Learning a phosphatase surface one nanobody edit at a time

The target is a protein tyrosine/serine phosphatase from Paenibacillus, and the binder is a nanobody.

Target sequence: MTHYAIDPVSRIIPYQGANNFRDMGGYETEDGRRVKYGLFFRSAELHGLTENDLLHLHTLGIRTVLDYRHEQEAALKPDPAIAGAVYECIPAFAADLPIAAAQSHTMEELLGGAQTGGFGPEMLAGFYAKLPFGNASYRRLMDLIQEPERLGLLHHCAAGKDRTGVGSALILLALGVPEETVMLDYLLTNEGLASFKAEILARIAPALDERALQGFQAIMAAKPEYLNAALDAIKERYGSYEAYFEQEYGLTAGRLDALRSYCLETI
Starting nanobody: QVQLVESGGGLVRTGGSLRLSCAASGSSSNMDLIKWYRQAPGLQREWIATIIGWWAVLYASSVEGRFTGSRENEETVYLYLNNLEPEDTAVYYCEVGSLKDPEDYWGQGTQVTVSS

Predicted complex (target, then binder):
């Protein structure tokens, strides 16, 4: 059995075949409790998991895999079978994008392209701002977290940054984790993707001018302005996270309390 | 074995538009990175755009705002050329590669000619 050294600061499990993989437990909540380990995991895509990786992943008790990827992404790089887990693939796209348009192949096309001639931080922030609303993936996520028999829940997209980053933030906010801590978990993605970004950069950097290099760094980074675009949009539309959870997902105060009683432990 | 075919070039007037395509046959996993280049007679090859997987496109400053790269599916990408000028006249090439495999593949190119 391969030993996996976990960086105690970053919490990242260094699988050979998956980036950005971590347990979302251990964060303190506003009411002084702590998220239990072993309930929620996040990751980049899983296609490359080795046999040794899968042996270790089996010890984590994964019962559900929720895949946010576009159907064509998932078809090109299918997840391996994970024993004991139910797999669900529900693409996390903004509610106003039809399924056929969601099969288009760049973020620029998905967002309509008409406003810009290129993809950049403002376009990505705009994508984040739309994700929390009318989203079938996050509706399913909120249902799953209320079902104890479905936890160890592993949710992922391609890089585990954007679609998974918003989904992870929603889980932690529902559990009462402070925004500052939610942002810190989001930003751990920069460490979790460092090797992946370096590999891509090595293949493309010789051609890039300075502006294109800066664009690459900005698009591939987890930045506070990206997640804040989603969080600010929630607060603007609903006024509070509590109202958002209730109105978007039916997560009333009572259901949030039940969720927290199950998922949180006394320190 | 991957074979690449660029197409969609042609003659167009200044201000016109074209859609170039780059189609691969073979393993679809070889299209992680798709780069567009162009080469005018007597000049060095110029990088135009890079499509990264399904989620990012980077552009050279010389074409940003006028050119748009997109991926149709696992085997085909497009480069939309808008507001074309005579200095855009060149042979346009695509290069494709996979993050898993260091080998890159090139097509034979497609000619774009922009008249005054």

Every structure and every verdict on binding here is computed, not measured at the bench. Residues are numbered sequentially along each chain, so nanobody positions may differ from standard antibody schemes.

The first candidate carries a single edit, L99I, in CDR3. In the starting design, the binder's Leu99 rests against Phe196 and Ile200 of the target. As far as binding the target goes, L99I is predicted to be beneficial, and it is carried forward. Ile99 keeps both contacts and adds one with the target's Glu199. The two side chains are equally greasy and similar in size, so the likely difference is shape: a branch closer to the backbone seems to suit this spot.

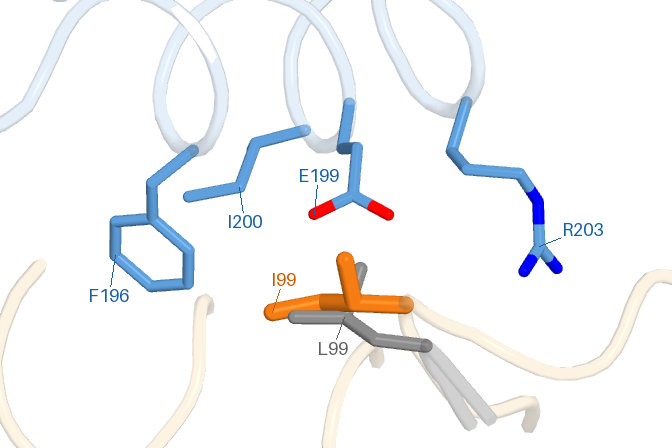
L99I in CDR3, with the old side chain in gray, the new one in orange and the target's Phe196, Glu199, Ile200 and Arg203 in blue. In every panel, a dashed line is a polar contact in that particular model; the description keeps to bonds found in a majority of the models.

The next candidate changes the same position again, with I99K. It replaces the isoleucine that now touches Phe196, Glu199 and Ile200. Consider I99K: relative to the best design so far, the predicted affinity of this binder for the target is greatly lowered, and the edit is dropped. The model no longer places the binder on the target with any confidence, so there are no new contacts to read. A plausible reason is that a charged lysine is a poor match for the greasy Phe196 and Ile200, even with Glu199 nearby.

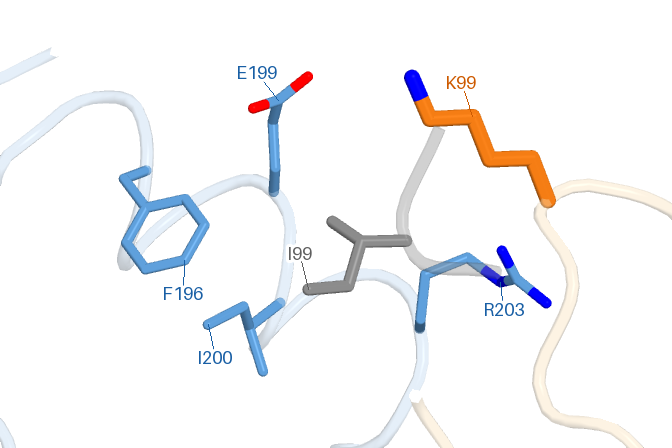
I99K laid onto the earlier design's pose, with the target's Phe196, Glu199, Ile200 and Arg203.

Another candidate pairs that lysine with a neighboring edit: I99K + K100G. Ile99 has the contacts just described, while the binder's Lys100, also in CDR3, forms a salt bridge with the target's Glu199. The I99K + K100G variant, set against the best design so far, is predicted to be a far weaker binder of the target, and it is set aside. Again no reliable placement emerges. I99K alone already gives this result, so the pair cannot show how much the loss of the Lys100 charge matters.

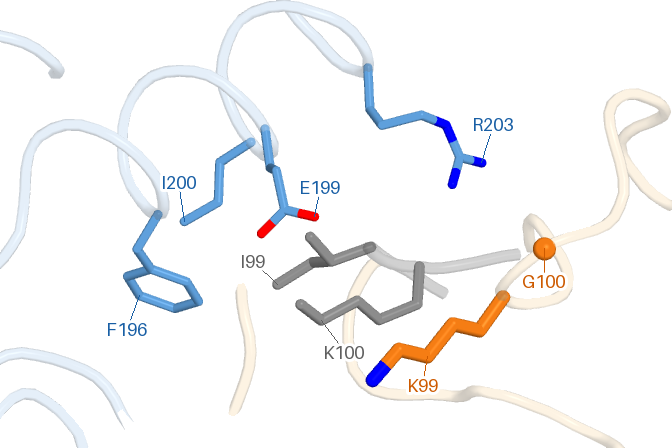
I99K and K100G laid onto the earlier design's pose, with the target's Phe196, Glu199, Ile200 and Arg203.

Attention moves to CDR1 with L33Q. The binder's Leu33 lies against Arg203 and Ile204 of the target. In the event of L33Q, predicted affinity for the target will probably decrease, and by a wide margin; the best design so far stays as it was. The model loses its confident placement here too. Glutamine is close to leucine in size but polar, so the likely cost is putting a polar group where a greasy one had met Ile204.

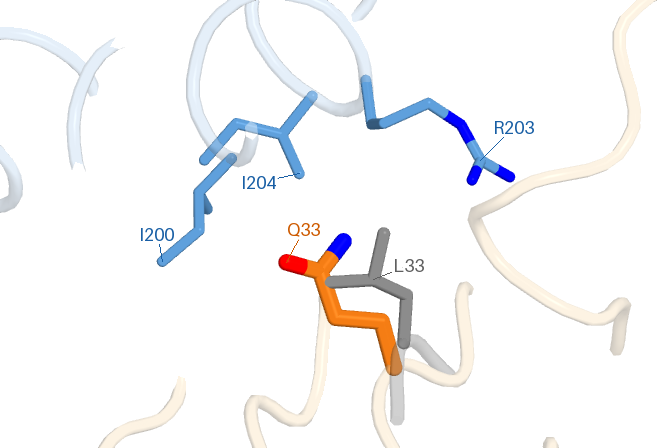
L33Q laid onto the earlier design's pose, with the target's Ile200, Arg203 and Ile204.

The next candidate combines K35W in CDR1 with S98E in CDR3. The side chain of the binder's Lys35 hydrogen-bonds to the backbone of the target's Arg203 and also touches Ile204. Ser98 uses its own backbone to hydrogen-bond to Arg203. As far as binding the target goes, K35W + S98E is predicted to be beneficial, and both edits are kept. Trp35 lies against Arg203 and Ile204, and Glu98 preserves the backbone hydrogen bond. One inference is that the pair makes the binder less positive around the positively charged Arg203, but nothing here separates one edit's share from the other's.

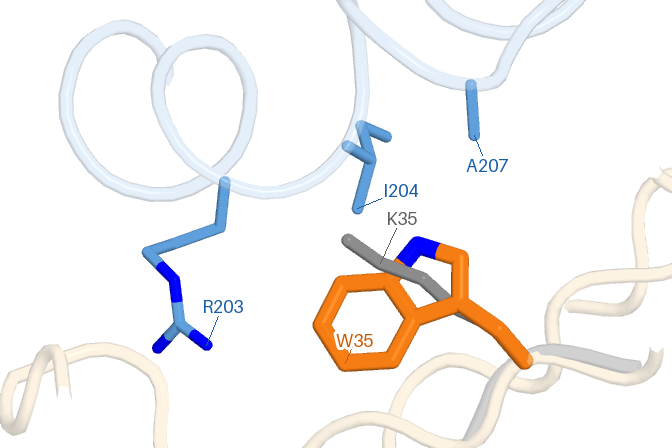
K35W in CDR1, with the target's Arg203, Ile204 and Ala207.

Four edits arrive together in N30Q + D32E + L33I + I52V, three in CDR1 and the last in CDR2. Before them, the binder's Asn30 grazes Leu76, Asp32 forms a salt bridge with Lys77, Leu33 covers Arg203 and Ile204, and Ile52 meets Phe216. Consider the set as a whole: relative to the best design so far, predicted affinity is neither raised nor lowered, so it is not carried forward. Glu32 keeps the salt bridge and Ile33 keeps both of its contacts. Gln30 has no lasting contact, Val52 meets Ile204 instead of Phe216, and Trp35 loses Ile204 as the binder shifts. The likely reading is that these mostly conservative swaps preserve the essential charge and greasiness.

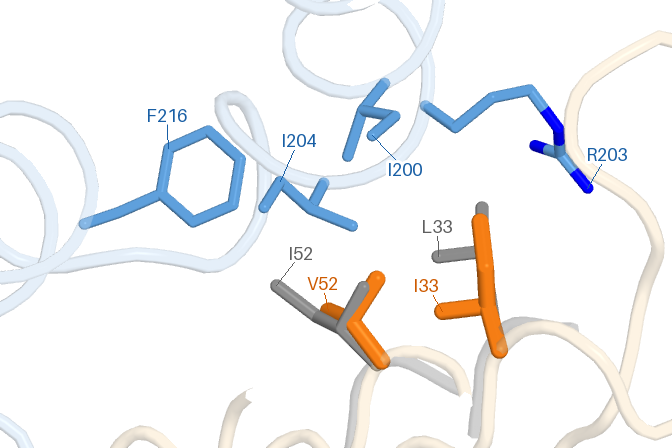
L33I and I52V, with the target's Ile200, Arg203, Ile204 and Phe216.

D104P is a single edit in CDR3. The binder's Asp104 forms a salt bridge with the target's Arg203. The D104P variant, set against the best design so far, is predicted to be a weaker binder of the target, and Asp104 stays. Pro104 only brushes Arg203, although Tyr59 elsewhere in the binder gains contact with Gly117. Proline has no charge to offer an arginine, and the lost salt bridge is the probable reason.

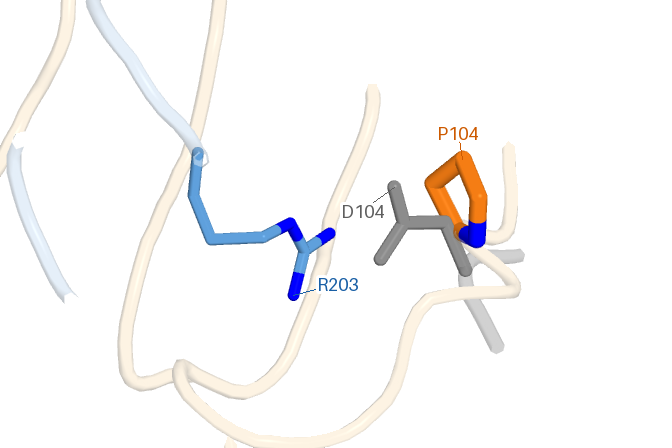
D104P in CDR3, with the target's Arg203.

In CDR2, A56I replaces a small side chain with a larger one. The binder's Ala56 makes only slight contact with Phe119 of the target. In the event of A56I, predicted affinity for the target will probably increase, and the edit joins the best design so far. Ile56 now rests against Ile219, and neighboring Trp55 gains contacts with Glu73, Phe93 and Ile99 of the target. The extra greasy surface meeting another isoleucine probably helps.

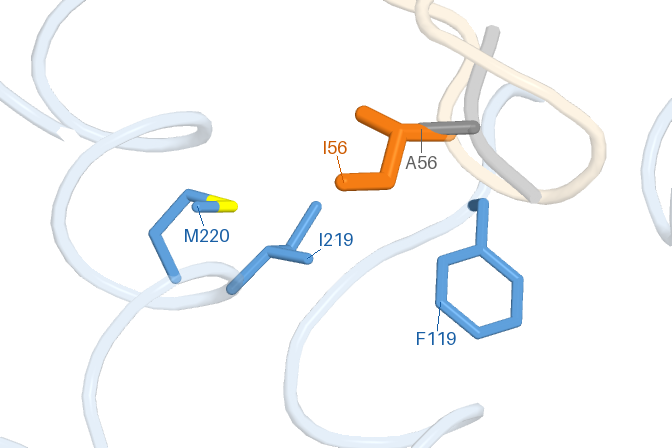
A56I in CDR2, with the target's Phe119, Ile219 and Met220.

A broader candidate carries W54R + W55Y in CDR2 and I99M + K100Y in CDR3. The binder's Trp54 covers Gln72 and Glu73. Trp55 hydrogen-bonds to Glu73 and reaches a group of residues that includes Phe93, Leu97 and Arg163. Ile99 sits against Phe196, Glu199 and Ile200, and Lys100 pairs with Glu199. As far as binding the target goes, this combination is predicted to be strongly detrimental, and none of it is kept. No trustworthy placement survives. The set removes two large tryptophans and a useful charge at once, which may explain the loss, but no single edit can be blamed.

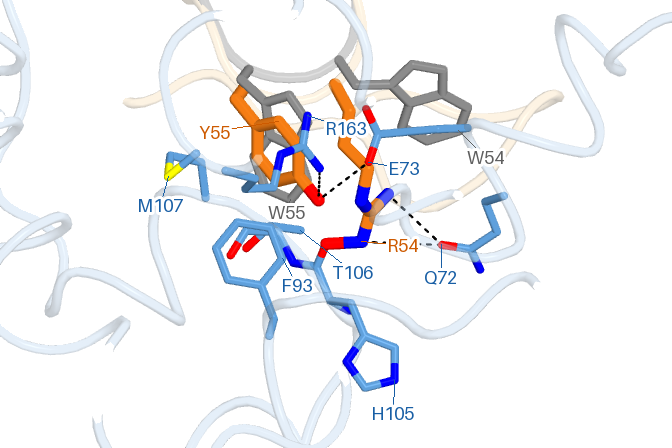
W54R and W55Y in CDR2, with the target's Gln72, Glu73, Phe93, His105, Thr106, Met107 and Arg163.

T50L + I52S + V57T + L58W all fall in CDR2. The binder's Thr50 grazes Ile204 and Leu208, Ile52 meets Ile200 and Phe216, Val57 skims Gly118 and Phe119, and Leu58 lies on Phe216. Consider these four together: relative to the best design so far, predicted affinity for the target is greatly lowered, and the set is discarded. Leu50 reaches Ile200 and Trp58 spreads over Gly215, Phe216 and Ile219, but Ser52 has no steady contact and Thr57 only grazes Glu108. The binder shifts, and Trp47 loses Ala212 while Trp55 loses its hydrogen bond to Glu73. A small polar serine in place of greasy Ile52 is one possible cost among several.

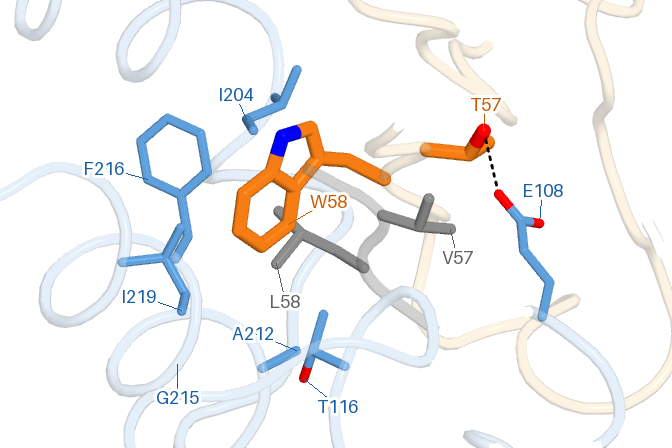
V57T and L58W in CDR2, with the target's Glu108, Thr116, Ile204, Ala212, Gly215, Phe216 and Ile219.

The next set is V57F in CDR2 with I99L + P102S + D104K in CDR3. The binder's Val57 skims Gly118 and Phe119, Ile99 holds its usual three contacts, Pro102 brushes Arg203, and Asp104 forms its salt bridge with Arg203. The four-edit variant, set against the best design so far, is predicted to be a weaker binder of the target, and it goes no further. Phe57 and Ser102 still make only light contact, and Leu99 loses Glu199. Lys104 merely grazes Arg203; two positive charges repel, so this swap probably contributes, though the set does not isolate it.

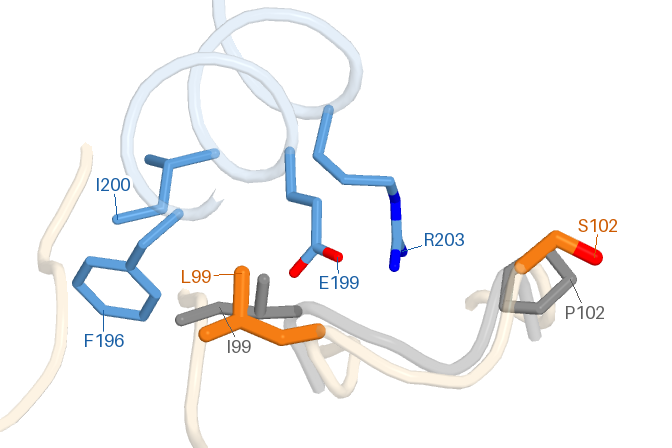
I99L and P102S in CDR3, with the target's Phe196, Glu199, Ile200 and Arg203.

Y59L stands alone, at the end of CDR2. The binder's Tyr59 rests on Gly117 and Gly118 of the target. In the event of Y59L, predicted affinity for the target will probably stay put, and the tyrosine remains. Leu59 touches the same two glycines. Evidently the aromatic ring is not essential here, perhaps because either side chain offers enough greasy surface.

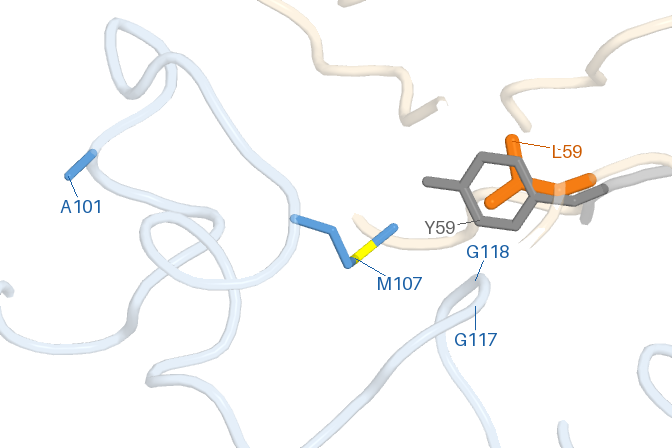
Y59L in CDR2, with the target's Ala101, Met107, Gly117 and Gly118.

S28D + N30L + D32E in CDR1 comes with G53D in CDR2. The binder's Ser28 and Gly53 have no steady contact with the target, Asn30 lightly touches Leu76 and Lys77, and Asp32 forms a salt bridge with Lys77. As far as binding the target goes, the set is predicted to be beneficial, and all four edits are carried forward. Leu30 settles against Leu76, Glu32 keeps the salt bridge, and Asp53 adds another to Lys77 despite sitting near the like-charged Glu45. Asp28 still has no steady contact. More negative charge around Lys77 is a reasonable explanation, though the credit belongs to the group.

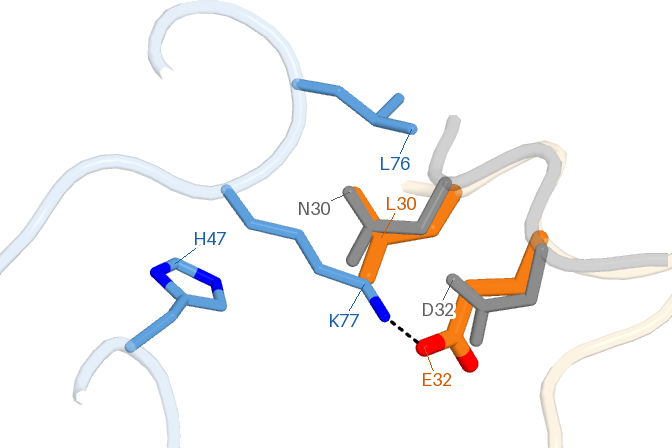
N30L and D32E in CDR1, with the target's His47, Leu76 and Lys77.

V57L + L58F in CDR2 is joined by I99L + P102N in CDR3. By now the binder's Val57 has no steady contact, while Leu58 lies against Leu208 and Phe216. Ile99 still meets Phe196, Glu199 and Ile200, and Pro102 brushes Arg203. Consider this set: relative to the best design so far, predicted affinity for the target is greatly lowered, and the edits are rejected. Phe58 moves onto Ala212, Gly215 and Phe216, while Leu99 keeps all three contacts. Trp54 loses Leu76, and Trp55 loses Ala158 and Phe196. The bulkier Phe58 may disturb its surroundings, but the contacts do not settle the cause.

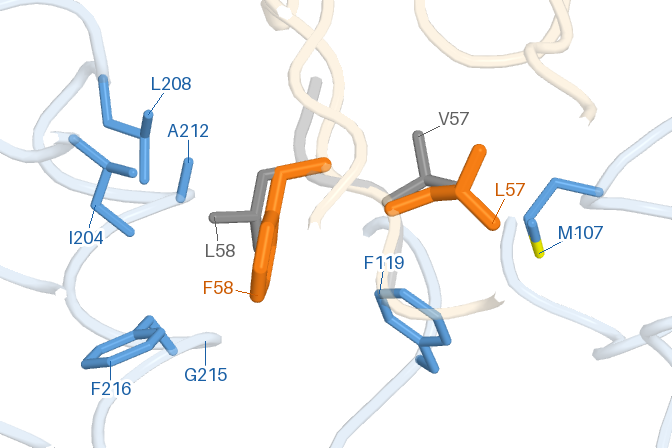
V57L and L58F in CDR2, with the target's Met107, Phe119, Ile204, Leu208, Ala212, Gly215 and Phe216.

L30F in CDR1 is combined with W54R + V57I + L58F in CDR2. The binder's Leu30 covers Leu76. Trp54 hydrogen-bonds through its side chain to the backbone of Gln72 and rests on Gln72, Glu73 and Leu76. Val57 is idle, and Leu58 meets Leu208 and Phe216. The combined variant, set against the best design so far, is predicted to be a far weaker binder of the target, so the earlier residues stay. Phe30 gains Lys77, but Arg54 keeps only Glu73, Ile57 just grazes Phe119, and Phe58 again leaves Leu208. Losing the broad tryptophan surface is a likely part of the cost, not a proven sole cause.

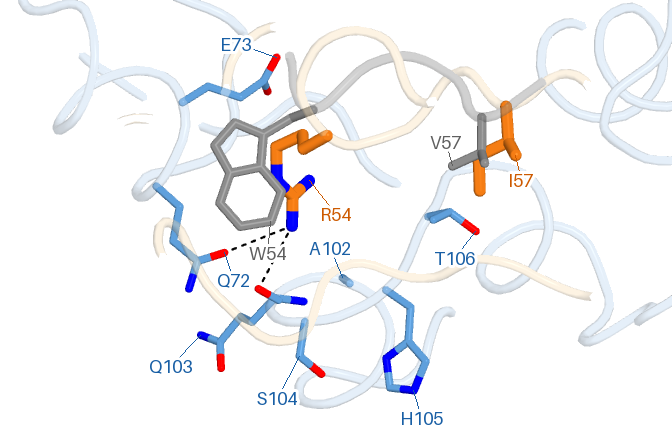
W54R and V57I in CDR2, with the target's Gln72, Glu73, Ala102, Gln103, Ser104, His105 and Thr106.

That was the last candidate. The overall best is the design that took on S28D + N30L + D32E + G53D, on top of L99I, K35W + S98E and A56I. It is predicted to be a far stronger binder than the starting nanobody, with a confidently modelled interface.

Final nanobody: QVQLVESGGGLVRTGGSLRLSCAASGSDSLMELIWWYRQAPGLQREWIATIIDWWIVLYASSVEGRFTGSRENEETVYLYLNNLEPEDTAVYYCEVGEIKDPEDYWGQGTQVTVSS

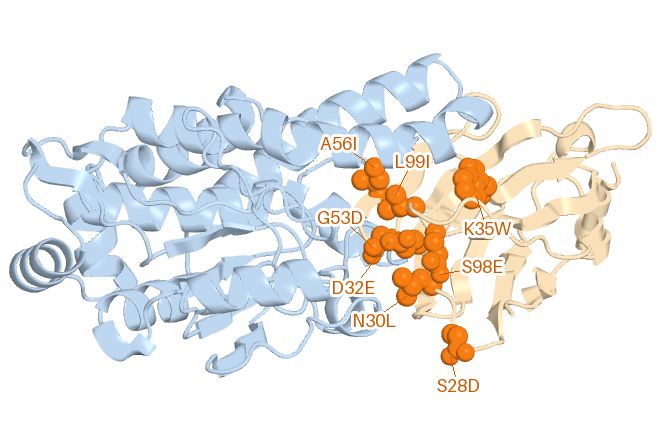
The whole final complex, with the target in pale blue, the binder in pale orange and the side chains that differ from the start as orange spheres.

What does this target want from a binder? The predictions favor greasy side chains over its greasy helical surface. At binder position 99, isoleucine is favored over leucine in the direct comparison, and lysine is to be avoided. Position 33 wants a greasy residue: glutamine fails alone, while isoleucine is tolerated within a neutral set. Isoleucine suits position 56, and either tyrosine or leucine serves at 59.

Charge matters at the edges. Aspartate at 104 should stay to meet the target's Arg203. An acid at 32 suits Lys77, and aspartate at 53 appears in a favorable set that adds a second salt bridge there.

Other lessons are more tentative. Tryptophan at 35 came with glutamate at 98, and leucine at 30 came with three other edits, so their separate value is unknown. Keeping Trp54 and Leu58 looks prudent, since each set that replaced either one fared far worse, but neither was tested alone. Above all, the predictions warn against putting polar or charged groups where the binder meets greasy surface, and against giving up the negative charge that faces Arg203.